The target is a response regulatory domain-containing protein from Candidatus Omnitrophota, and the sequence used here may represent a single domain of it. The site spans a helix, nearby strands and the surrounding loops, and it combines nonpolar side chains with acidic and basic ones.

Target sequence: MMPMMDQEEGGGSKIKSILIIDDEKDILDSLSGYLERNGYDVEAADNGAEGLRLVRDRRPDLVILDLMLPDIDGSDIAARLLEDPLTSRIPIIFLTSIVRKSEQLKPRRVTKRCVVAKPCSPAEILGRVRSIIGPPRVS

Starting design, a 91-residue minibinder: SEEKAVKMLKQLIRALSKTKDKELRMIFNEIFALGFAQYAKKNLKKALKFIKENVKKLSKEQKKELIKTLERVLKGKLSEKEVKEIIKAVQ

The binder meets the site mainly through its first two helices. All structures and binding effects described here are computed, and none has been measured. Each candidate is made from, and compared with, the best design so far, called the reference. Mutations always refer to the binder.

## Candidate 1: Q11K

Binder Q11, in helix 1, lies against target D73 and S75 and hydrogen-bonds to the S75 side chain and the backbone of L67, G74 and S75. The Q11K variant is predicted to bind less tightly than the reference, which remains the starting design. Lysine forms a salt bridge with target D73 but gives up the hydrogen bonds. The ion pair seems a poor substitute for a side chain that reaches the neighbouring L67 as well.

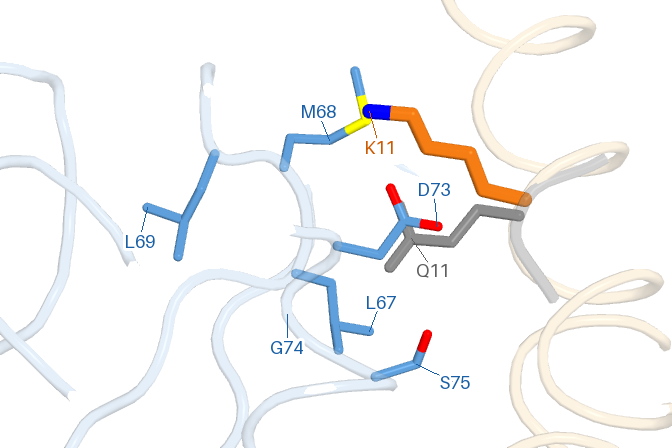
Q11K near target L67, D73, G74 and S75, with the old side chain in gray, the new one in orange and target residues in blue. Here and below, any dashes link polar atoms that lie close in one sampled model; the text goes by what most predictions agree on, which may be fewer bonds.

## Candidate 2: F28S

Binder F28, in helix 2, rests against target S75 and F94. With F28S, predicted binding suffers greatly. Serine makes no stable contact with the target, and binder Q11 exchanges its hydrogen bonds to target G74 and S75 for one to D73. Removing the ring probably leaves a gap that also unsettles the adjacent helix.

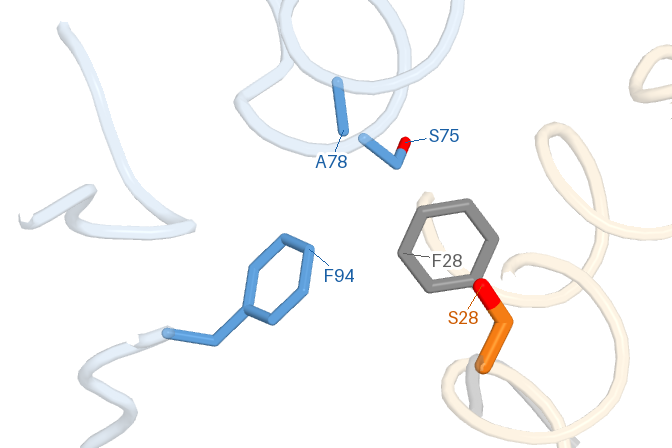
F28S beside target S75, A78 and F94.

## Candidate 3: F28N

F28N replaces the same ring, which contacts target S75 and F94, with an amide. The mutation is expected to weaken binding severely. Asparagine only grazes target S75, and binder Q11 again loses its hydrogen bonds to G74 and S75. Both substitutions suggest that a small polar residue cannot supply the nonpolar bulk needed beside target F94.

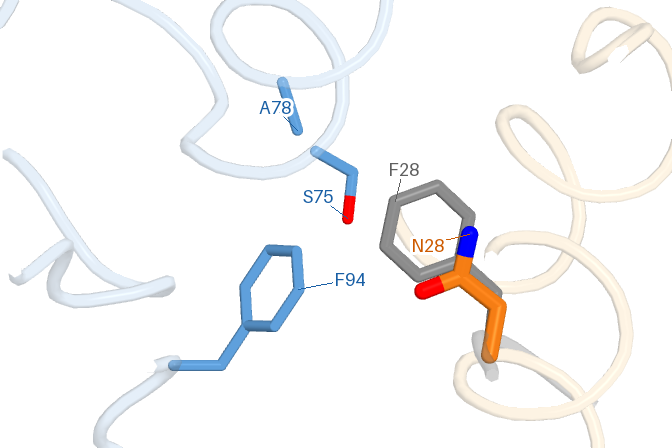
F28N beside target S75, A78 and F94.

## Candidate 4: L9V

L9V shortens a helix 1 leucine that touches target I98. Relative to the reference, the variant is predicted to bind worse. Valine still reaches I98, and binder K77 gains a salt bridge with target E103, so the contacts do not explain the result. Valine's lower helix propensity may contribute.

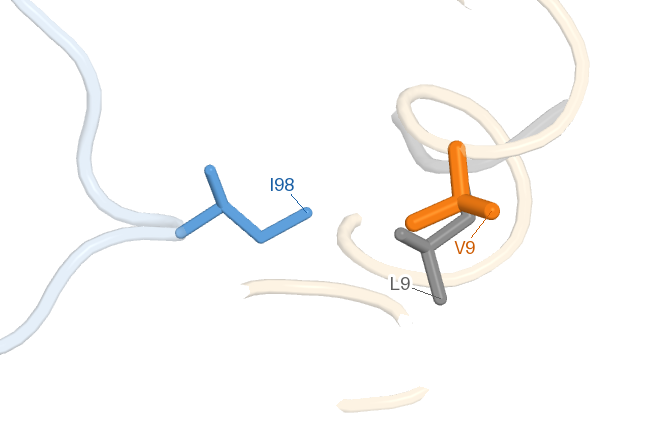
L9V next to target I98.

## Candidate 5: E23L

Binder E23, early in helix 2, forms a salt bridge with target R113. The E23L variant is predicted to bind more tightly and becomes the reference. Leucine gives up that bridge and lies against target T111. Elsewhere, binder K77 replaces K41 as the salt-bridge partner of target E103, and binder L34 loses contact with target L105. Nonpolar contact with the threonine may be worth more here than an ion pair, which must compete with water.

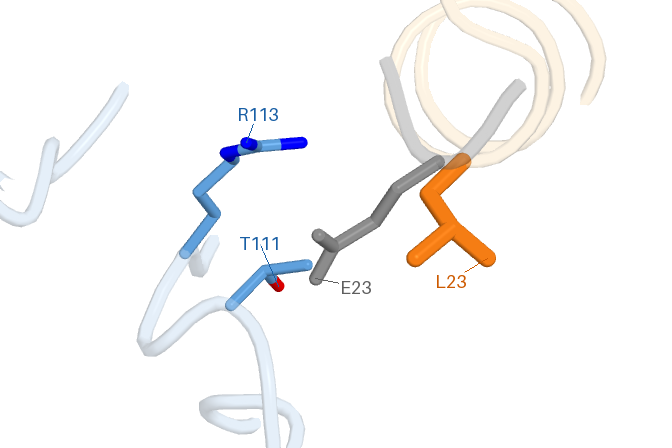
E23L with target T111 and R113.

## Candidate 6: Q38R

Binder Q38, farther along helix 2, lies against target R100. With Q38R, modelled binding suffers, and the mutation is not kept. Arginine hydrogen-bonds to the backbone of target I98 and forms a salt bridge with E103, but it also brings a positive charge close to R100. Binder Q11 loses its hydrogen bonds to target G74 and S75. The repulsion and these losses plausibly outweigh the new interactions.

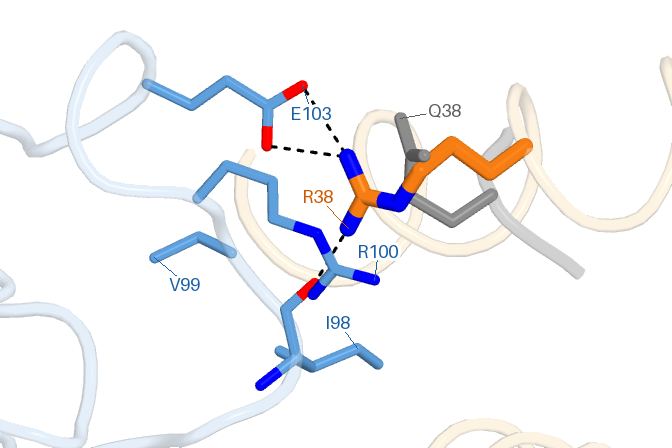
Q38R among target I98, V99, R100 and E103.

## Candidate 7: R14A+L34M

Binder R14, in helix 1, forms a salt bridge with target D73, while L34, in helix 2, contacts target V99 and E103. R14A+L34M is expected to weaken binding greatly. Methionine keeps the leucine's partners and adds target L105, whereas alanine has no lasting contact. Binder L9 also separates from target I98, and Q11 rearranges its hydrogen bonds. Loss of the salt bridge is a plausible cause, although neither mutation is tested alone.

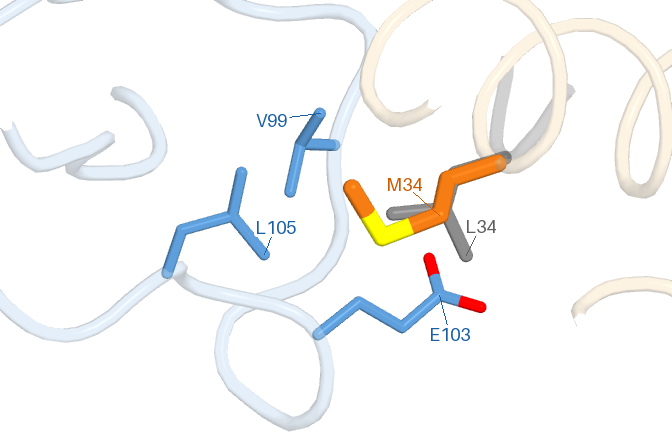
L34M, one mutation of the pair, with target V99, E103 and L105.

## Candidate 8: R14N+G35E

R14N+G35E changes the arginine paired with target D73 and a helix 2 glycine that only brushes target I98. Relative to the reference, the pair is predicted to bind far worse. The complex cannot be modelled reliably, so no new contacts can be assigned. Asparagine removes the charge facing D73, and glutamate may not fit where glycine sat, but these effects cannot be separated.

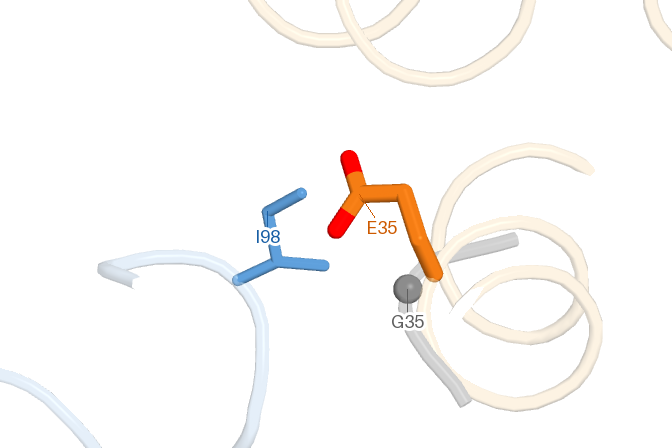
G35E, one mutation of the pair, near target I98.

## Candidate 9: Q11M+L34Y

Q11M+L34Y replaces the glutamine hydrogen-bonded to target L67, G74 and S75, together with the leucine touching target V99 and E103. This variant is predicted to bind more tightly and becomes the reference, carrying both mutations forward with E23L. Methionine lies against target L67 and D73, and tyrosine against E103. Binder I31 gains contact with target L67, and binder L24 with target R113. The glutamine's hydrogen bonds therefore appear dispensable in this combination, perhaps because nonpolar contact around L67 compensates. Neither mutation can be credited individually.

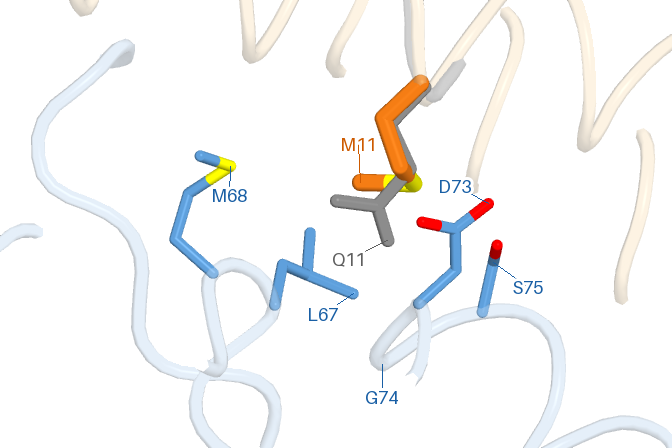
Q11M, one mutation of the pair, with target L67, M68, D73, G74 and S75.

## Candidate 10: M11Q+Y34Q

M11Q+Y34Q puts glutamine at both newly changed positions, where M11 contacts target L67 and D73 and Y34 contacts target E103. Predicted binding suffers greatly. Q11 recovers its original hydrogen bonds and Q34 touches target V99 and E103, while binder L24 loses contact with target R113. The restored bonds apparently do not make up for removing the methionine and the aromatic ring, although the cost cannot be divided between the positions.

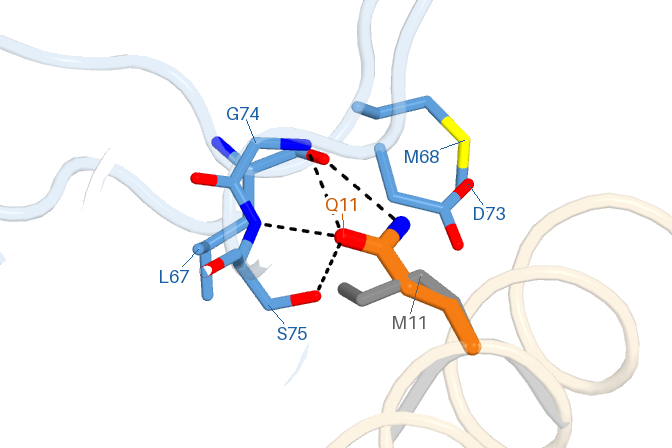
M11Q, one mutation of the pair, with target L67, M68, D73, G74 and S75.

## Candidate 11: M11F

M11F substitutes a rigid ring for the flexible side chain lying against target L67 and D73. It is expected to weaken binding markedly. Phenylalanine touches target M68 and D73 but no longer L67. Binder D21 and K77 lose their salt bridges with target R113 and E103, respectively, and binder L24 moves off R113. Hydrophobicity alone seems insufficient here, and the ring may displace the binder where a slender chain fits.

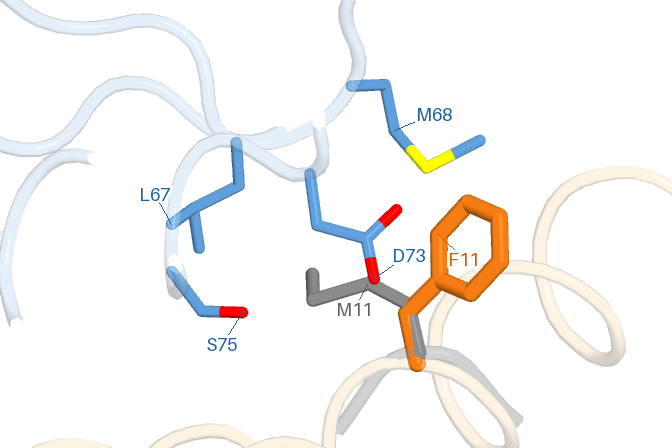
M11F with target L67, M68, D73 and S75.

## Candidate 12: E30F+Q38E

In helix 2, binder E30 touches target L105, while Q38 lies against target R100 and hydrogen-bonds to the I98 backbone. Relative to the reference, E30F+Q38E is predicted to bind much worse. Phenylalanine makes only glancing contact with L105. E38 forms a salt bridge with R100, but loses the backbone bond and approaches the like-charged target E103. This mirrors Q38R and suggests that either charge at position 38 meets a repelling neighbour, although E30F may share responsibility here.

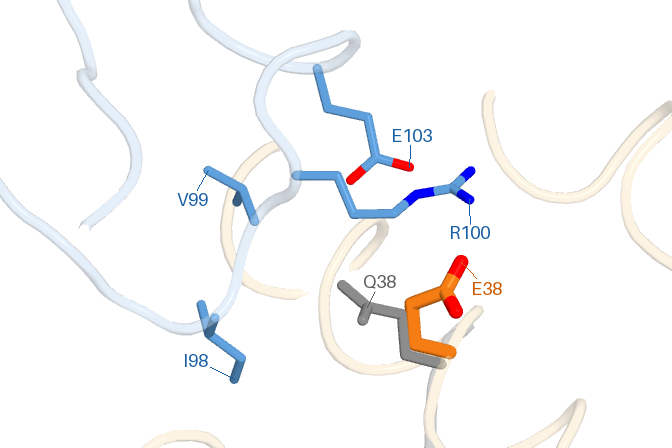
Q38E, one mutation of the pair, among target I98, V99, R100 and E103.

## Candidate 13: L24W

Binder L24, in helix 2, sits among target A78, A79, L82, F94 and R113. The L24W variant is predicted to bind far less tightly than the reference. Tryptophan reaches target I92 but loses A79, and binder I27 and E30 separate from target F94 and L105, respectively. The indole is probably too large for this hollow and disturbs the seating of the helix.

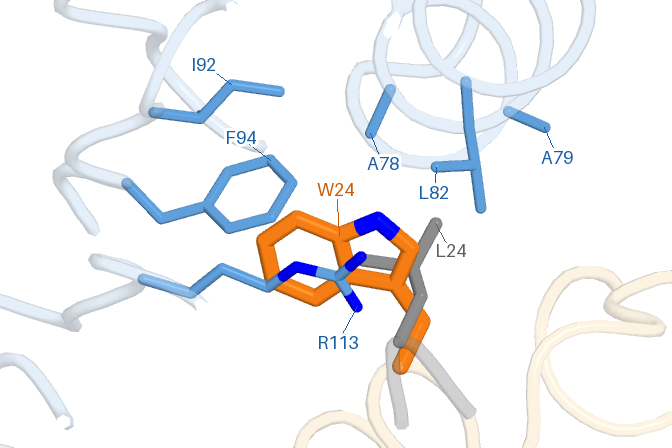
L24W among target A78, A79, L82, I92, F94 and R113.

## Candidate 14: I31Y

Binder I31, in the middle of helix 2, contacts target L67 and V115. With I31Y, computed binding suffers badly. Tyrosine keeps these partners and adds target F94, T96 and V99, but binder F28 loses F94, and binder D21 and L24 lose target R113. As with L24W, the larger residue seems to gain its contacts at the expense of its neighbours.

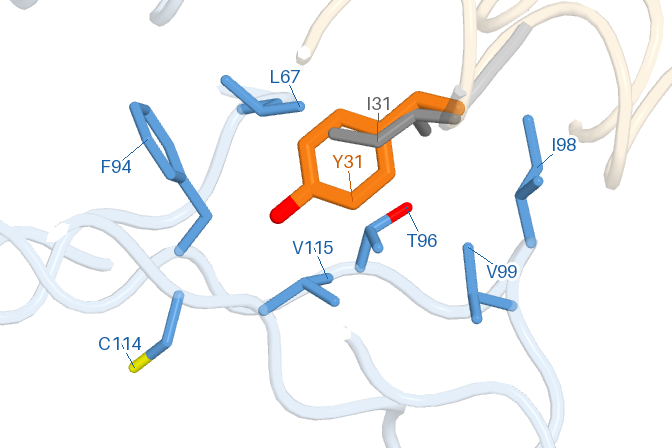
I31Y among target L67, F94, T96, I98, V99, C114 and V115.

## Candidate 15: I31K+G35K

I31K+G35K places lysines at the isoleucine facing target L67 and V115 and at the glycine skimming target I98. The pair is expected to weaken binding greatly. No dependable model of the complex emerges. Burying charge against this nonpolar surface would be costly, and position 35 may lack room for a long side chain, but neither explanation is tested separately.

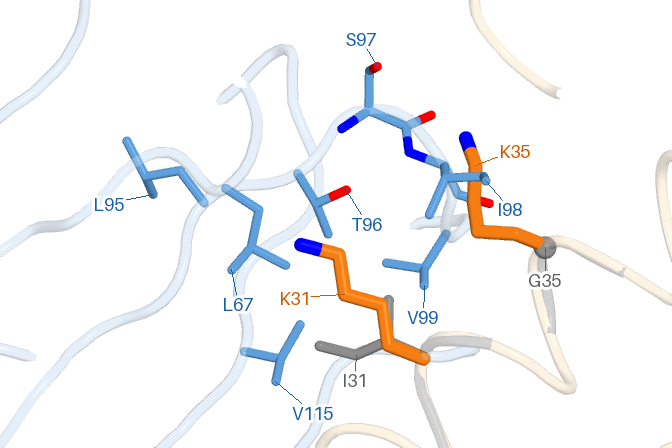
I31K+G35K superimposed on the reference pose, with target L67, T96, I98, V99 and V115.

## Candidate 16: M8E

Binder M8, in helix 1, contacts target L67, M68 and I98. Relative to the reference, M8E is predicted to bind better, and it becomes the new reference. Glutamate stays against M68 and I98 and adds a hydrogen bond to target T96. Binder M11 now reaches target M68 while binder K7 leaves it, binder I31 touches T96, and binder E30 forms a salt bridge with target R108. Glutamate probably suits this position because its methylene groups preserve nonpolar contact while its carboxylate finds a polar partner.

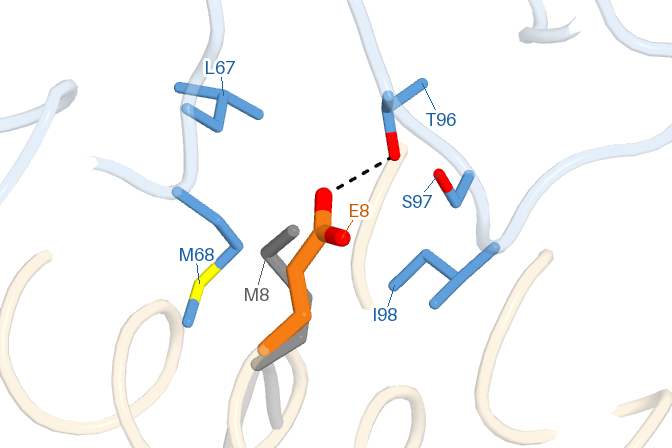
M8E with target L67, M68, T96, S97 and I98.

## Candidate 17: M11T+A15Q

In helix 1, binder M11 now contacts target L67, M68 and D73, and A15 makes only marginal contact with target S75. The M11T+A15Q variant is predicted to bind far less tightly, and the reference is unchanged. Q15 lies against target S75 and D76 and hydrogen-bonds to D76, whereas T11 retains only D73. Threonine may be too short to reach L67 and M68, although crowding by the new glutamine cannot be excluded.

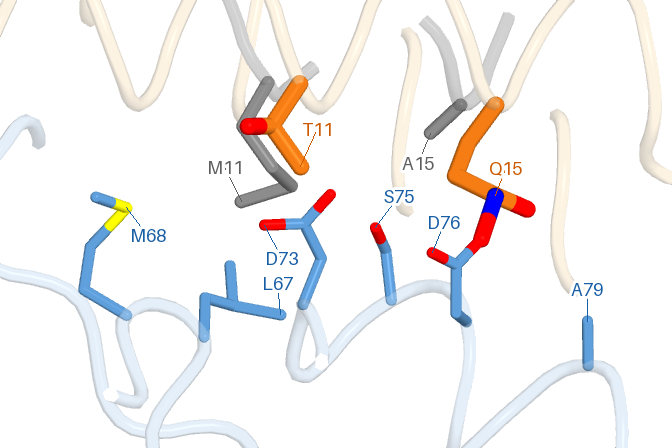
M11T+A15Q with target L67, M68, D73, S75, D76 and A79.

## Final design and site preferences

The best design is candidate 16, which carries M8E+Q11M+E23L+L34Y. Its interface is modelled with confidence, and it is predicted to bind far better than the starting design.

Final sequence: SEEKAVKELKMLIRALSKTKDKLLRMIFNEIFAYGFAQYAKKNLKKALKFIKENVKKLSKEQKKELIKTLERVLKGKLSEKEVKEIIKAVQ

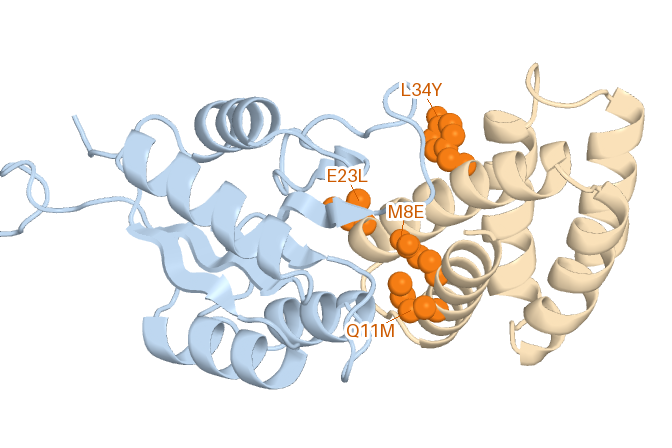
The whole final complex, with the target in pale blue, the binder in pale orange and the side chains that differ from the start as orange spheres.

The predictions favor a nonpolar core of well-matched size on binder helix 2. L24 fits among target A78, A79, L82 and F94, the ring of F28 covers S75 and F94, and I31 meets L67 and V115. At the start of this helix they prefer leucine at position 23, against target T111, to a salt-bridging glutamate.

On helix 1, they favor glutamate at position 8, within reach of target T96, and leucine over valine at position 9, beside I98. Flexible methionine at position 11, against target L67 and M68, is favored in combination with tyrosine at position 34, near V99 and E103. The best design also keeps binder R14 paired with target D73 and a glycine at position 35, although both are changed only alongside other mutations.

The predictions argue against large aromatic residues at positions 24 and 31, small polar residues at 28, and lysine or phenylalanine at 11. At position 38, between target R100 and E103, they favor keeping the neutral glutamine. Across the site, an added salt bridge or contact is a poor guide on its own, and the predictions favor side chains that fit without dislodging their neighbours.